The target is a bacterial thioredoxin (thiol reductase).

Target sequence: MFQDFDPHRPEPARESVDAMKGPAVLEFGANWCPICQGAQPLIKAALDKHPEIEHIKVEDGKGKPLGRSYKVKLWPTLIFLKDGQEVARLVRPDNGGAIAKALAEL

Starting nanobody, numbered sequentially like the target: QVQLVESGGGLVQAGGSLRLSCAASGITSSNIFRGWYRQAPGKERELVAGIYLSIGKTYYADSVKGRFTISRDNAKNTVYLQMNSLKPEDTAVYYCAAFDVDDQRDAYWGQGTQVTVSS

Computed backbone of the complex, before any changes:
Amino acid sequence: MFQDFDPHRPEPARESVDAMKGPAVLEFGANWCPICQGAQPLIKAALDKHPEIEHIKVEDGKGKPLGRSYKVKLWPTLIFLKDGQEVARLVRPDNGGAIAKALAEL
Amino acid sequence: QVQLVESGGGLVQAGGSLRLSCAASGITSSNIFRGWYRQAPGKERELVAGIYLSIGKTYYADSVKGRFTISRDNAKNTVYLQMNSLKPEDTAVYYCAAFDVDDQRDAYWGQGTQVTVSS
Repeated sequence: MFQDFDPHRPEPARESVDAMKGPAVLEFGANWCPICQGAQPLIKAALDKHPEIEHIKVEDGKGKPLGRSYKVKLWPTLIFLKDGQEVARLVRPDNGGAIAKALAEL
Repeated sequence: QVQLVESGGGLVQAGGSLRLSCAASGITSSNIFRGWYRQAPGKERELVAGIYLSIGKTYYADSVKGRFTISRDNAKNTVYLQMNSLKPEDTAVYYCAAFDVDDQRDAYWGQGTQVTVSS
């Protein structure tokens, strides 16, 4: 429940993400990451207000190509997608307003 | 190559104390988080205590606040976990870890040291 990054779930292929329709958010991180753990209540509170937006949590790390294709270095990173196209990103969000604004523009 | 080596685990009676050590070698980053994690059988690995070395900020899980203390000896590249007032629920394999706060794609883990608290 509080640890939604599943290290055994295969990440989606970049091509599959690029082909998605509608609004979505990719969240890159890891369950063991203290910065990710601290951000979870903020991210959950914002996304709970938008059940129409798909929220995809992807474990990132060494050898993981999806986060590499988005050039993710810092966790958590939220990538805001409209029809598979990145329209915004937030790195280590500490402000619910910023998340809410990005979600509203999807 | 980064290596982390834990020591200090063992068997102890409830109410007792242990001190874990984690010696590091090969770390070249200036902005490092050093942490202690634990994993009991059938449970997820959880962060117990940590320290951001550049600023000295510490973190403790609620379940260990007031009982565990993380500390460091920078000359030895070593962090310690002083565990007091141990409870049977503290029984786990304890792992030390390190990651670069400015580039989290690489994280380093020790081999783990068993802590067993008997009632």

All structures and effects on binding here are computed predictions, not measurements.

Problem: Is the nanobody edit F33L cause for worry about binding, or a welcome change?

Solution: Cause for worry, as predicted binding falls sharply. In the parent sequence, F33 of CDR1 rests against target P34. With leucine, the complex cannot be modelled reliably. Flat rings suit proline, so losing the ring may be the cause.

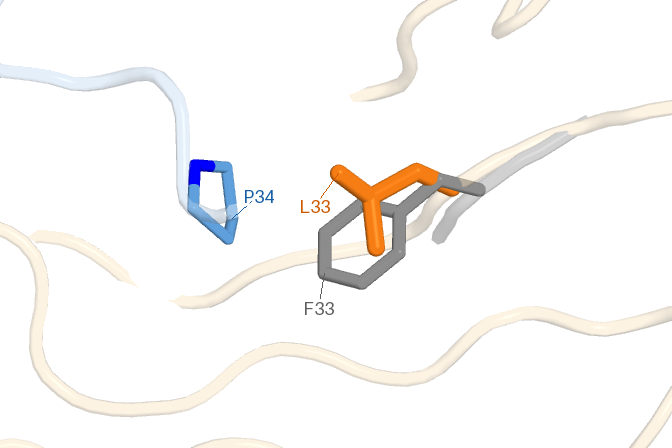
F33L beside target P34, with the old side chain gray, the new one orange and target residues blue. These views use one predicted model apiece and draw its polar contacts as dashes; some don't hold up in repeat predictions, and the text doesn't count them.

Problem: Should the F99L candidate count as an upgrade or a downgrade from the parent sequence?

Solution: A predicted downgrade. Leucine at this CDR3 position still meets target W32 and P34, but nanobody R105 loses its backbone hydrogen bond with target K62. The broader phenylalanine probably covers these rings better and helps hold the loop in place.

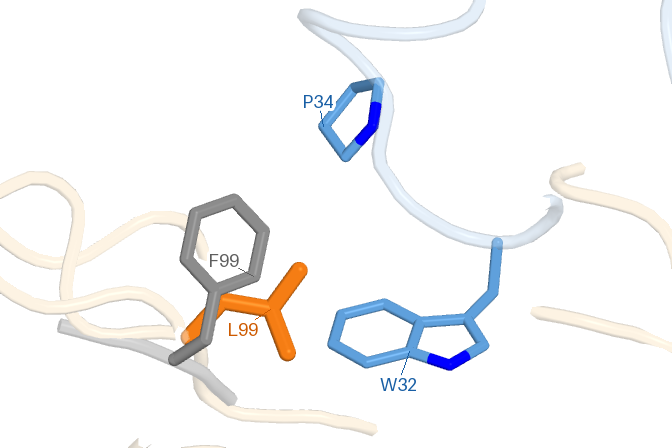
F99L with target W32 and P34.

Problem: Is this binder improved by F33H/D102P?

Solution: It appears not; predicted binding is far worse. No dependable pose emerges to compare with the parent sequence, where F33 meets target P34 and D102, in CDR3, grazes target K73 and L74. Proline could distort the loop, but this candidate cannot separate the edits.

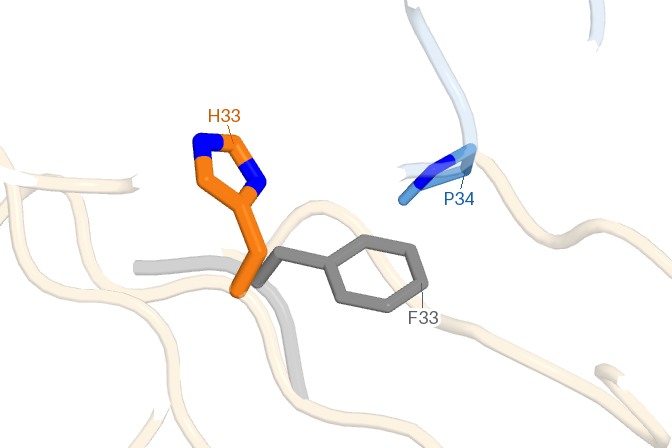
F33H near target P34, with the candidate laid onto the parent sequence's pose.

Problem: Which way does affinity for the target move with Q104V?

Solution: Downward, in the prediction. Q104 of CDR3 lies against target W75 and hydrogen-bonds to its backbone and to target R92. Valine gives up those bonds, touches target L74 and W75, and keeps the backbone bond with target K73. Nanobody D103 and R105 stop packing against that lysine, so a short, branched side chain may seat the loop poorly.

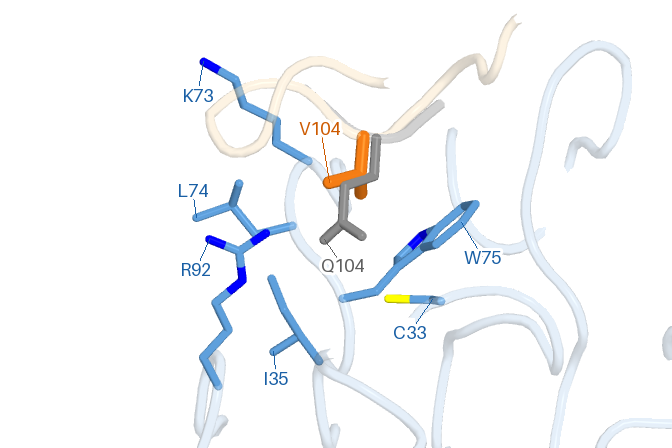
Q104V among target K73, L74, W75 and R92.

Problem: Would D102R make this binder better or worse at binding the target?

Solution: Worse, by prediction. Arginine only brushes target K73 and L74, as aspartate does, so the contacts do not explain the loss. Replacing a negative charge with a positive one near that lysine could be unfavorable.

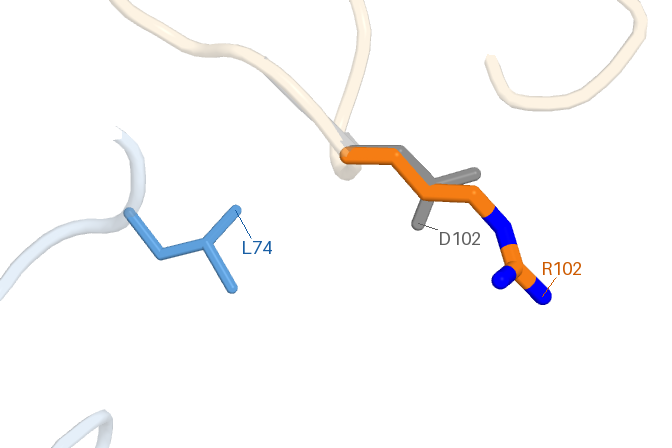
D102R near target L74.

Problem: Should F99Y/D103S worry us or reassure us about binding?

Solution: It should worry us: binding is predicted to be much worse. The parent sequence sets F99 against target W32 and P34, and D103 of CDR3 against target K73. The candidate has no trustworthy placement, and either the added hydroxyl or the lost aspartate could be responsible.

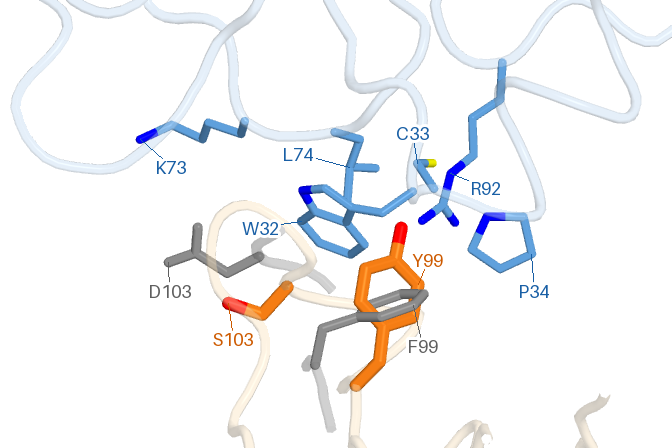
F99Y/D103S with target W32, P34 and K73.

Problem: How does the Q104E candidate stand relative to the parent sequence?

Solution: It is a computed downgrade. Glutamate keeps glutamine's contacts with target K73 and W75 and turns the hydrogen bond with target R92 into a salt bridge. The contacts alone give no reason for a loss, though shedding water from a charged group may cost more than the bridge returns.

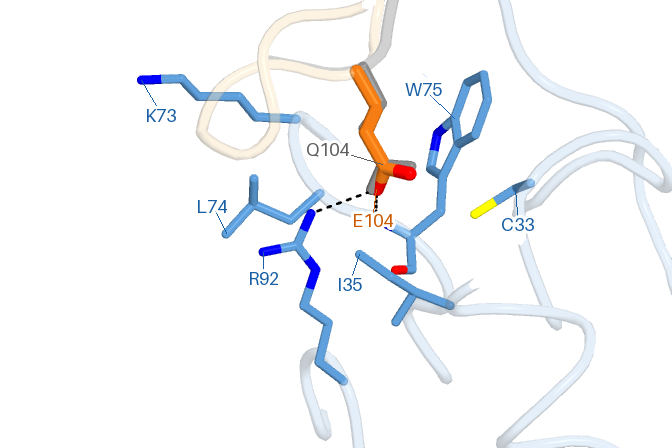
Q104E with target K73, W75 and R92.

Problem: Does Y52I/Q104M improve this binder?

Solution: It appears not; modelled binding worsens. Y52 of CDR2 skims target P34 and I35, while isoleucine makes no lasting contact. M104 trades glutamine's side-chain hydrogen bonds for packing against target C33, L74 and W75. Nanobody Y59 gains contact with target P34, and nanobody R105 shifts from target K73 to G61. Neither edit can be blamed individually.

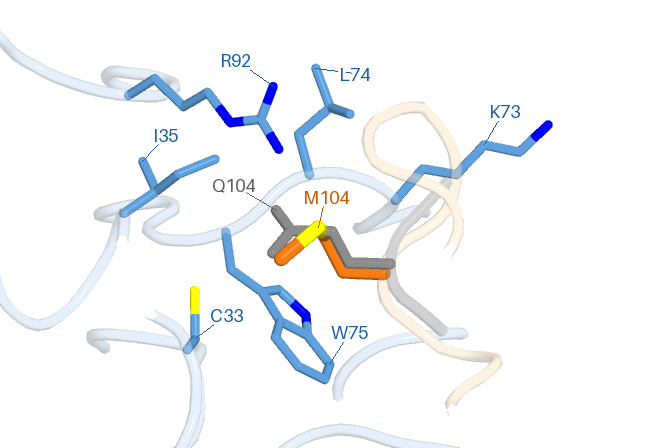
Q104M among target C33, K73, L74 and W75.

Problem: In which direction does Q104I move the affinity?

Solution: Predicted affinity goes down. Isoleucine touches target W32, C33, L74 and W75, but loses glutamine's hydrogen bonds, including the backbone bond with target K73. Like valine, it branches next to the backbone, which may hinder the loop's fit.

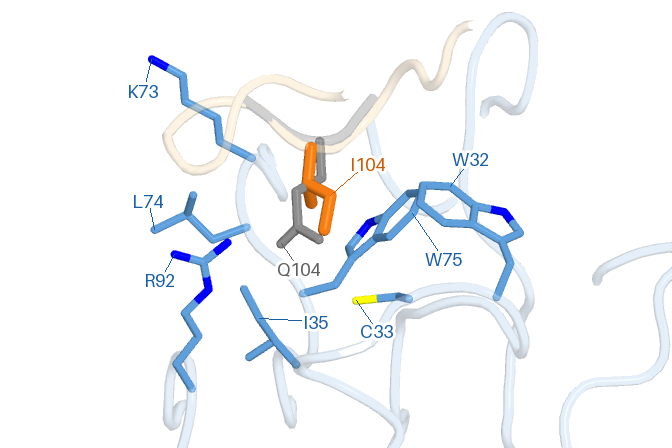
Q104I with target W32, C33, K73, L74 and W75.

Problem: Would binding be better or worse with D103I?

Solution: It is expected to be worse. D103 lies against target K73, whereas isoleucine just grazes target L74. Nanobody Q104 and R105 also lose their backbone bonds with target K73 and K62, respectively. The aspartate, which suits a neighboring lysine, seems to help position this whole stretch.

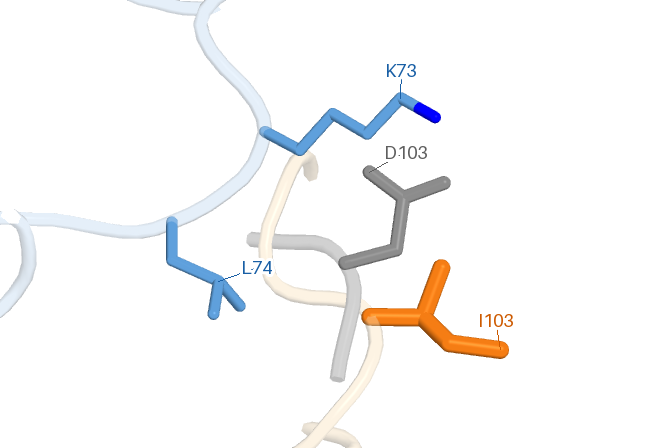
D103I beside target K73 and L74.

Problem: Is D103T/Q104I something to worry about, or to welcome?

Solution: Something to worry about, since predicted binding drops steeply. D103 and Q104 both hold the parent sequence against target K73, and with both replaced the binding mode becomes uncertain. Q104I alone is less damaging, which suggests that threonine adds to the harm.

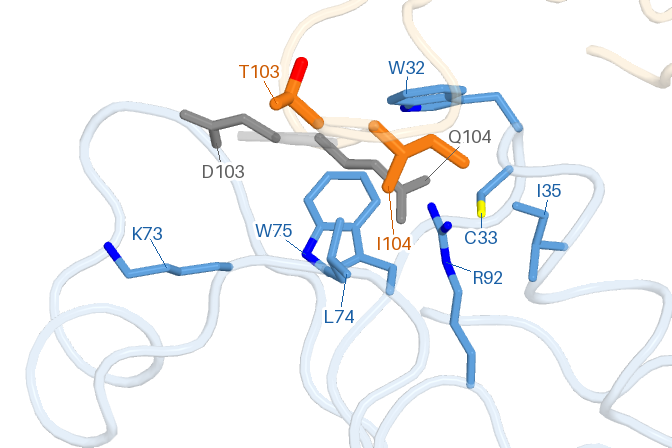
D103T/Q104I near target K73, L74, W75 and R92.

Problem: Should the D102K candidate be considered a step up or a step down?

Solution: A step down, as modelled. Lysine stays at the fringe of target K73 and L74, so the contacts again offer no explanation. With arginine also losing, a positive charge here looks unhelpful.

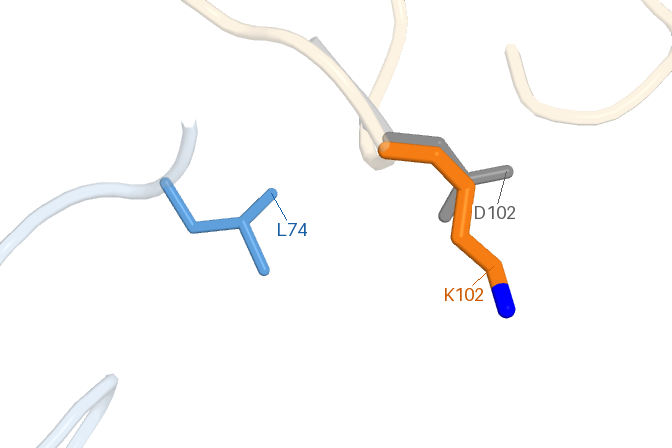
D102K near target L74.

Problem: Is the binder improved by F33H/A107Y?

Solution: It appears so; predicted binding improves, and this becomes the parent sequence. H33 keeps a ring against target P34. In CDR3, A107 touches only target W32, while tyrosine also reaches target G61, K62 and W75 and hydrogen-bonds with K62. Nanobody R105 loses its own bond to that lysine, but nanobody Y59 and F99 gain contact with target P34 and I35, respectively. The new contacts point toward tyrosine, though neither edit is tested alone.

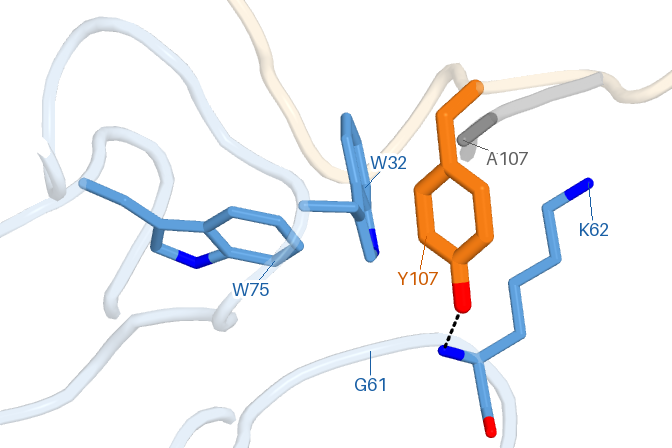
A107Y with target W32, G61, K62 and W75.

Problem: Which way does affinity move with V101N?

Solution: Downward, by prediction. V101 of CDR3 hydrogen-bonds to target R92 through its backbone. Asparagine bonds to that arginine through its side chain instead, and nanobody Q104 gains contact with target L74. The flexible side-chain bond may be a poor substitute for the backbone one.

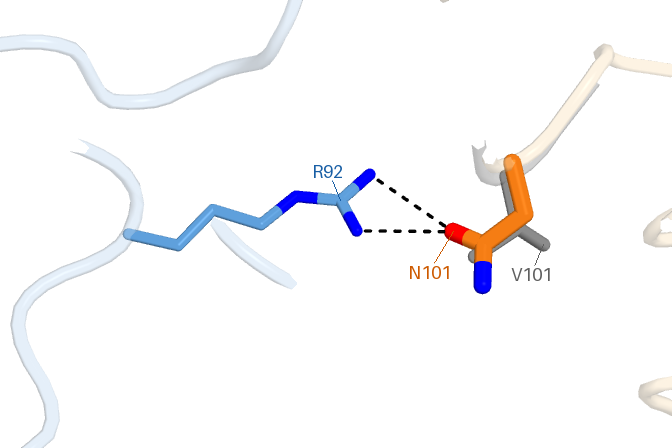
V101N beside target R92.

Problem: Would Q104M on its own make the binder better or worse?

Solution: Better, in the prediction, and the edit is carried forward. Methionine gives up glutamine's bonds to target W75 and R92, but nestles among target W32, C33, L74 and W75 while keeping the backbone bond with target K73. An unbranched, flexible chain seems to suit this hydrophobic pocket. The earlier loss with Y52I/Q104M may reflect Y52I or the different parent sequence.

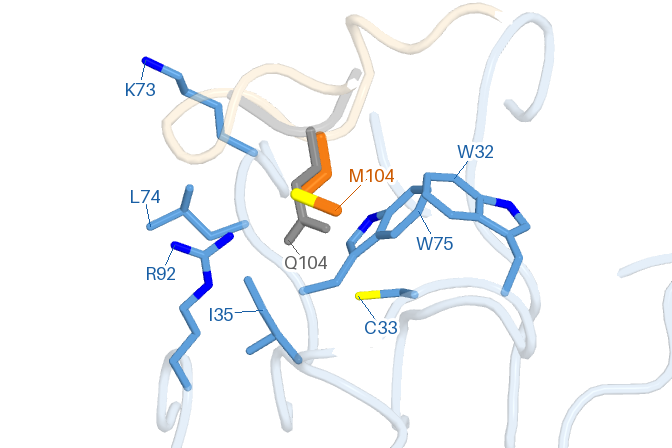
Q104M among target W32, C33, K73, L74 and W75.

Problem: Does V101W give grounds for worry or for hope about binding?

Solution: For worry: binding is predicted to weaken greatly. Valine allows a backbone bond to target R92, whereas the tryptophan candidate yields no credible complex. The large ring may simply have no room.

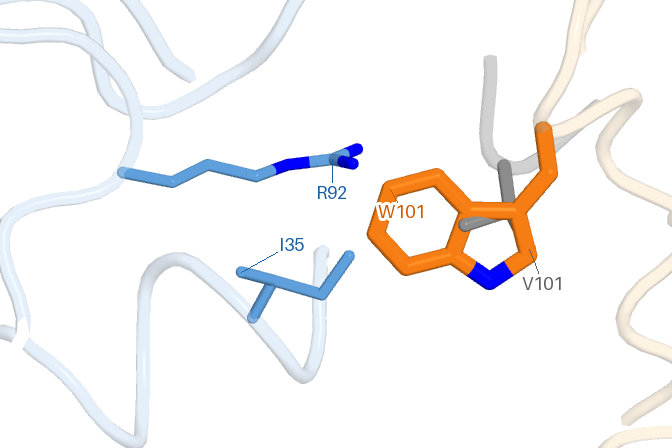
V101W near target I35 and R92, with the candidate laid onto the parent sequence's pose.

Problem: Is the Y52Q/Y107F candidate an upgrade or a downgrade?

Solution: A large predicted downgrade. Q52 loses tyrosine's light touch on target P34 and I35. F107 retains only target W32, losing G61, W75 and the hydrogen bonds with K62. Nanobody F99 also leaves target I35, and nanobody M104 leaves target W32. The missing hydroxyl at 107 is a plausible cause, but Y52Q may contribute.

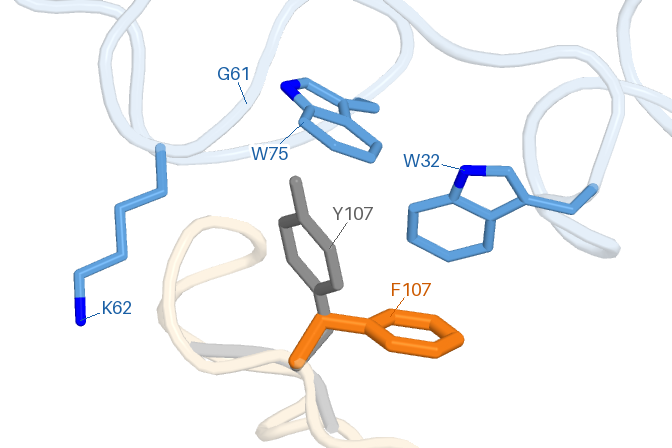
Y107F with target W32, G61, K62 and W75.

Problem: Does Y107W improve the binder?

Solution: It appears not; computed binding is far worse. Tryptophan lies against target W32 and P34, abandoning tyrosine's contacts with target G61, K62 and W75, and nanobody M104 loses touch with target W32. An aromatic ring alone seems insufficient: tyrosine's shape and hydroxyl probably both matter.

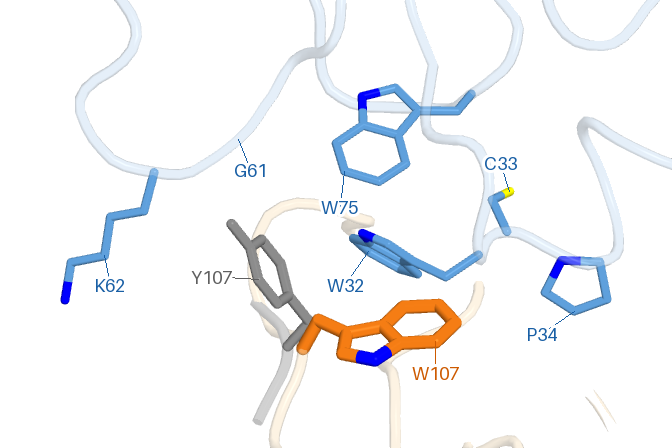
Y107W with target W32, P34, G61, K62 and W75.

Problem: In which direction does affinity move with R105Y?

Solution: Upward, as predicted, and the edit is kept. In the parent sequence, R105 of CDR3 makes only glancing contact with target K62, V72 and K73. Tyrosine hydrogen-bonds to target D60 and settles against it and target G61, R68, V72, K73 and W75. A neutral ring probably fills this patch better and avoids repulsion from its basic residues.

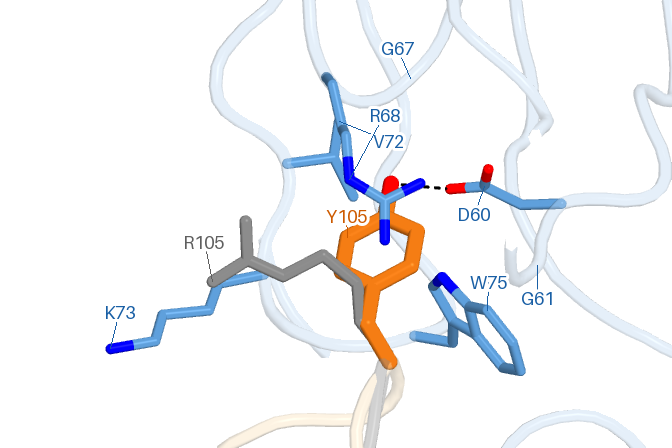
R105Y among target D60, G61, R68, V72, K73 and W75.

The best design overall carries F33H/Q104M/R105Y/A107Y. It has a confidently modelled interface and is predicted to bind far better than the starting nanobody.

Final sequence: QVQLVESGGGLVQAGGSLRLSCAASGITSSNIHRGWYRQAPGKERELVAGIYLSIGKTYYADSVKGRFTISRDNAKNTVYLQMNSLKPEDTAVYYCAAFDVDDMYDYYWGQGTQVTVSS

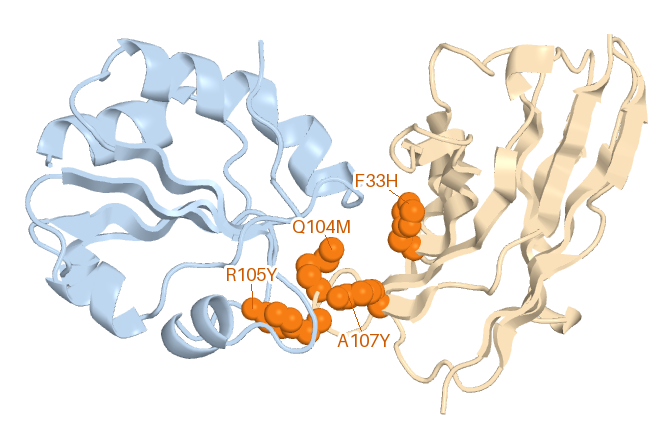
The final complex, with the target pale blue, the binder pale orange and side chains that differ from the start as orange spheres.

The predictions favor a binder that surrounds target W32 and P34 with mostly aromatic side chains. On the nanobody, that means a ring at 33 (phenylalanine or histidine) and phenylalanine at 99, supported by Y37, L47, Y59 and W109, which no candidate changes.

CDR3 carries the rest of the modelled interface. Position 104 does best with methionine, which fills the pocket at target W32, C33, L74 and W75 and preserves the backbone bond with target K73. Positions 105 and 107 favor tyrosines, which pair broad packing with hydrogen bonds to target D60 and K62, respectively. Valine at 101 and aspartate at 103 are worth keeping for their contacts with target R92 and K73.

The predictions argue against leucine at 33 or 99, tryptophan or asparagine at 101, positive charge at 102, isoleucine at 103, valine, isoleucine or glutamate at 104, and tryptophan at 107. Replacing nanobody Y52 and putting phenylalanine at 107 also look risky, though they appear only in combined edits.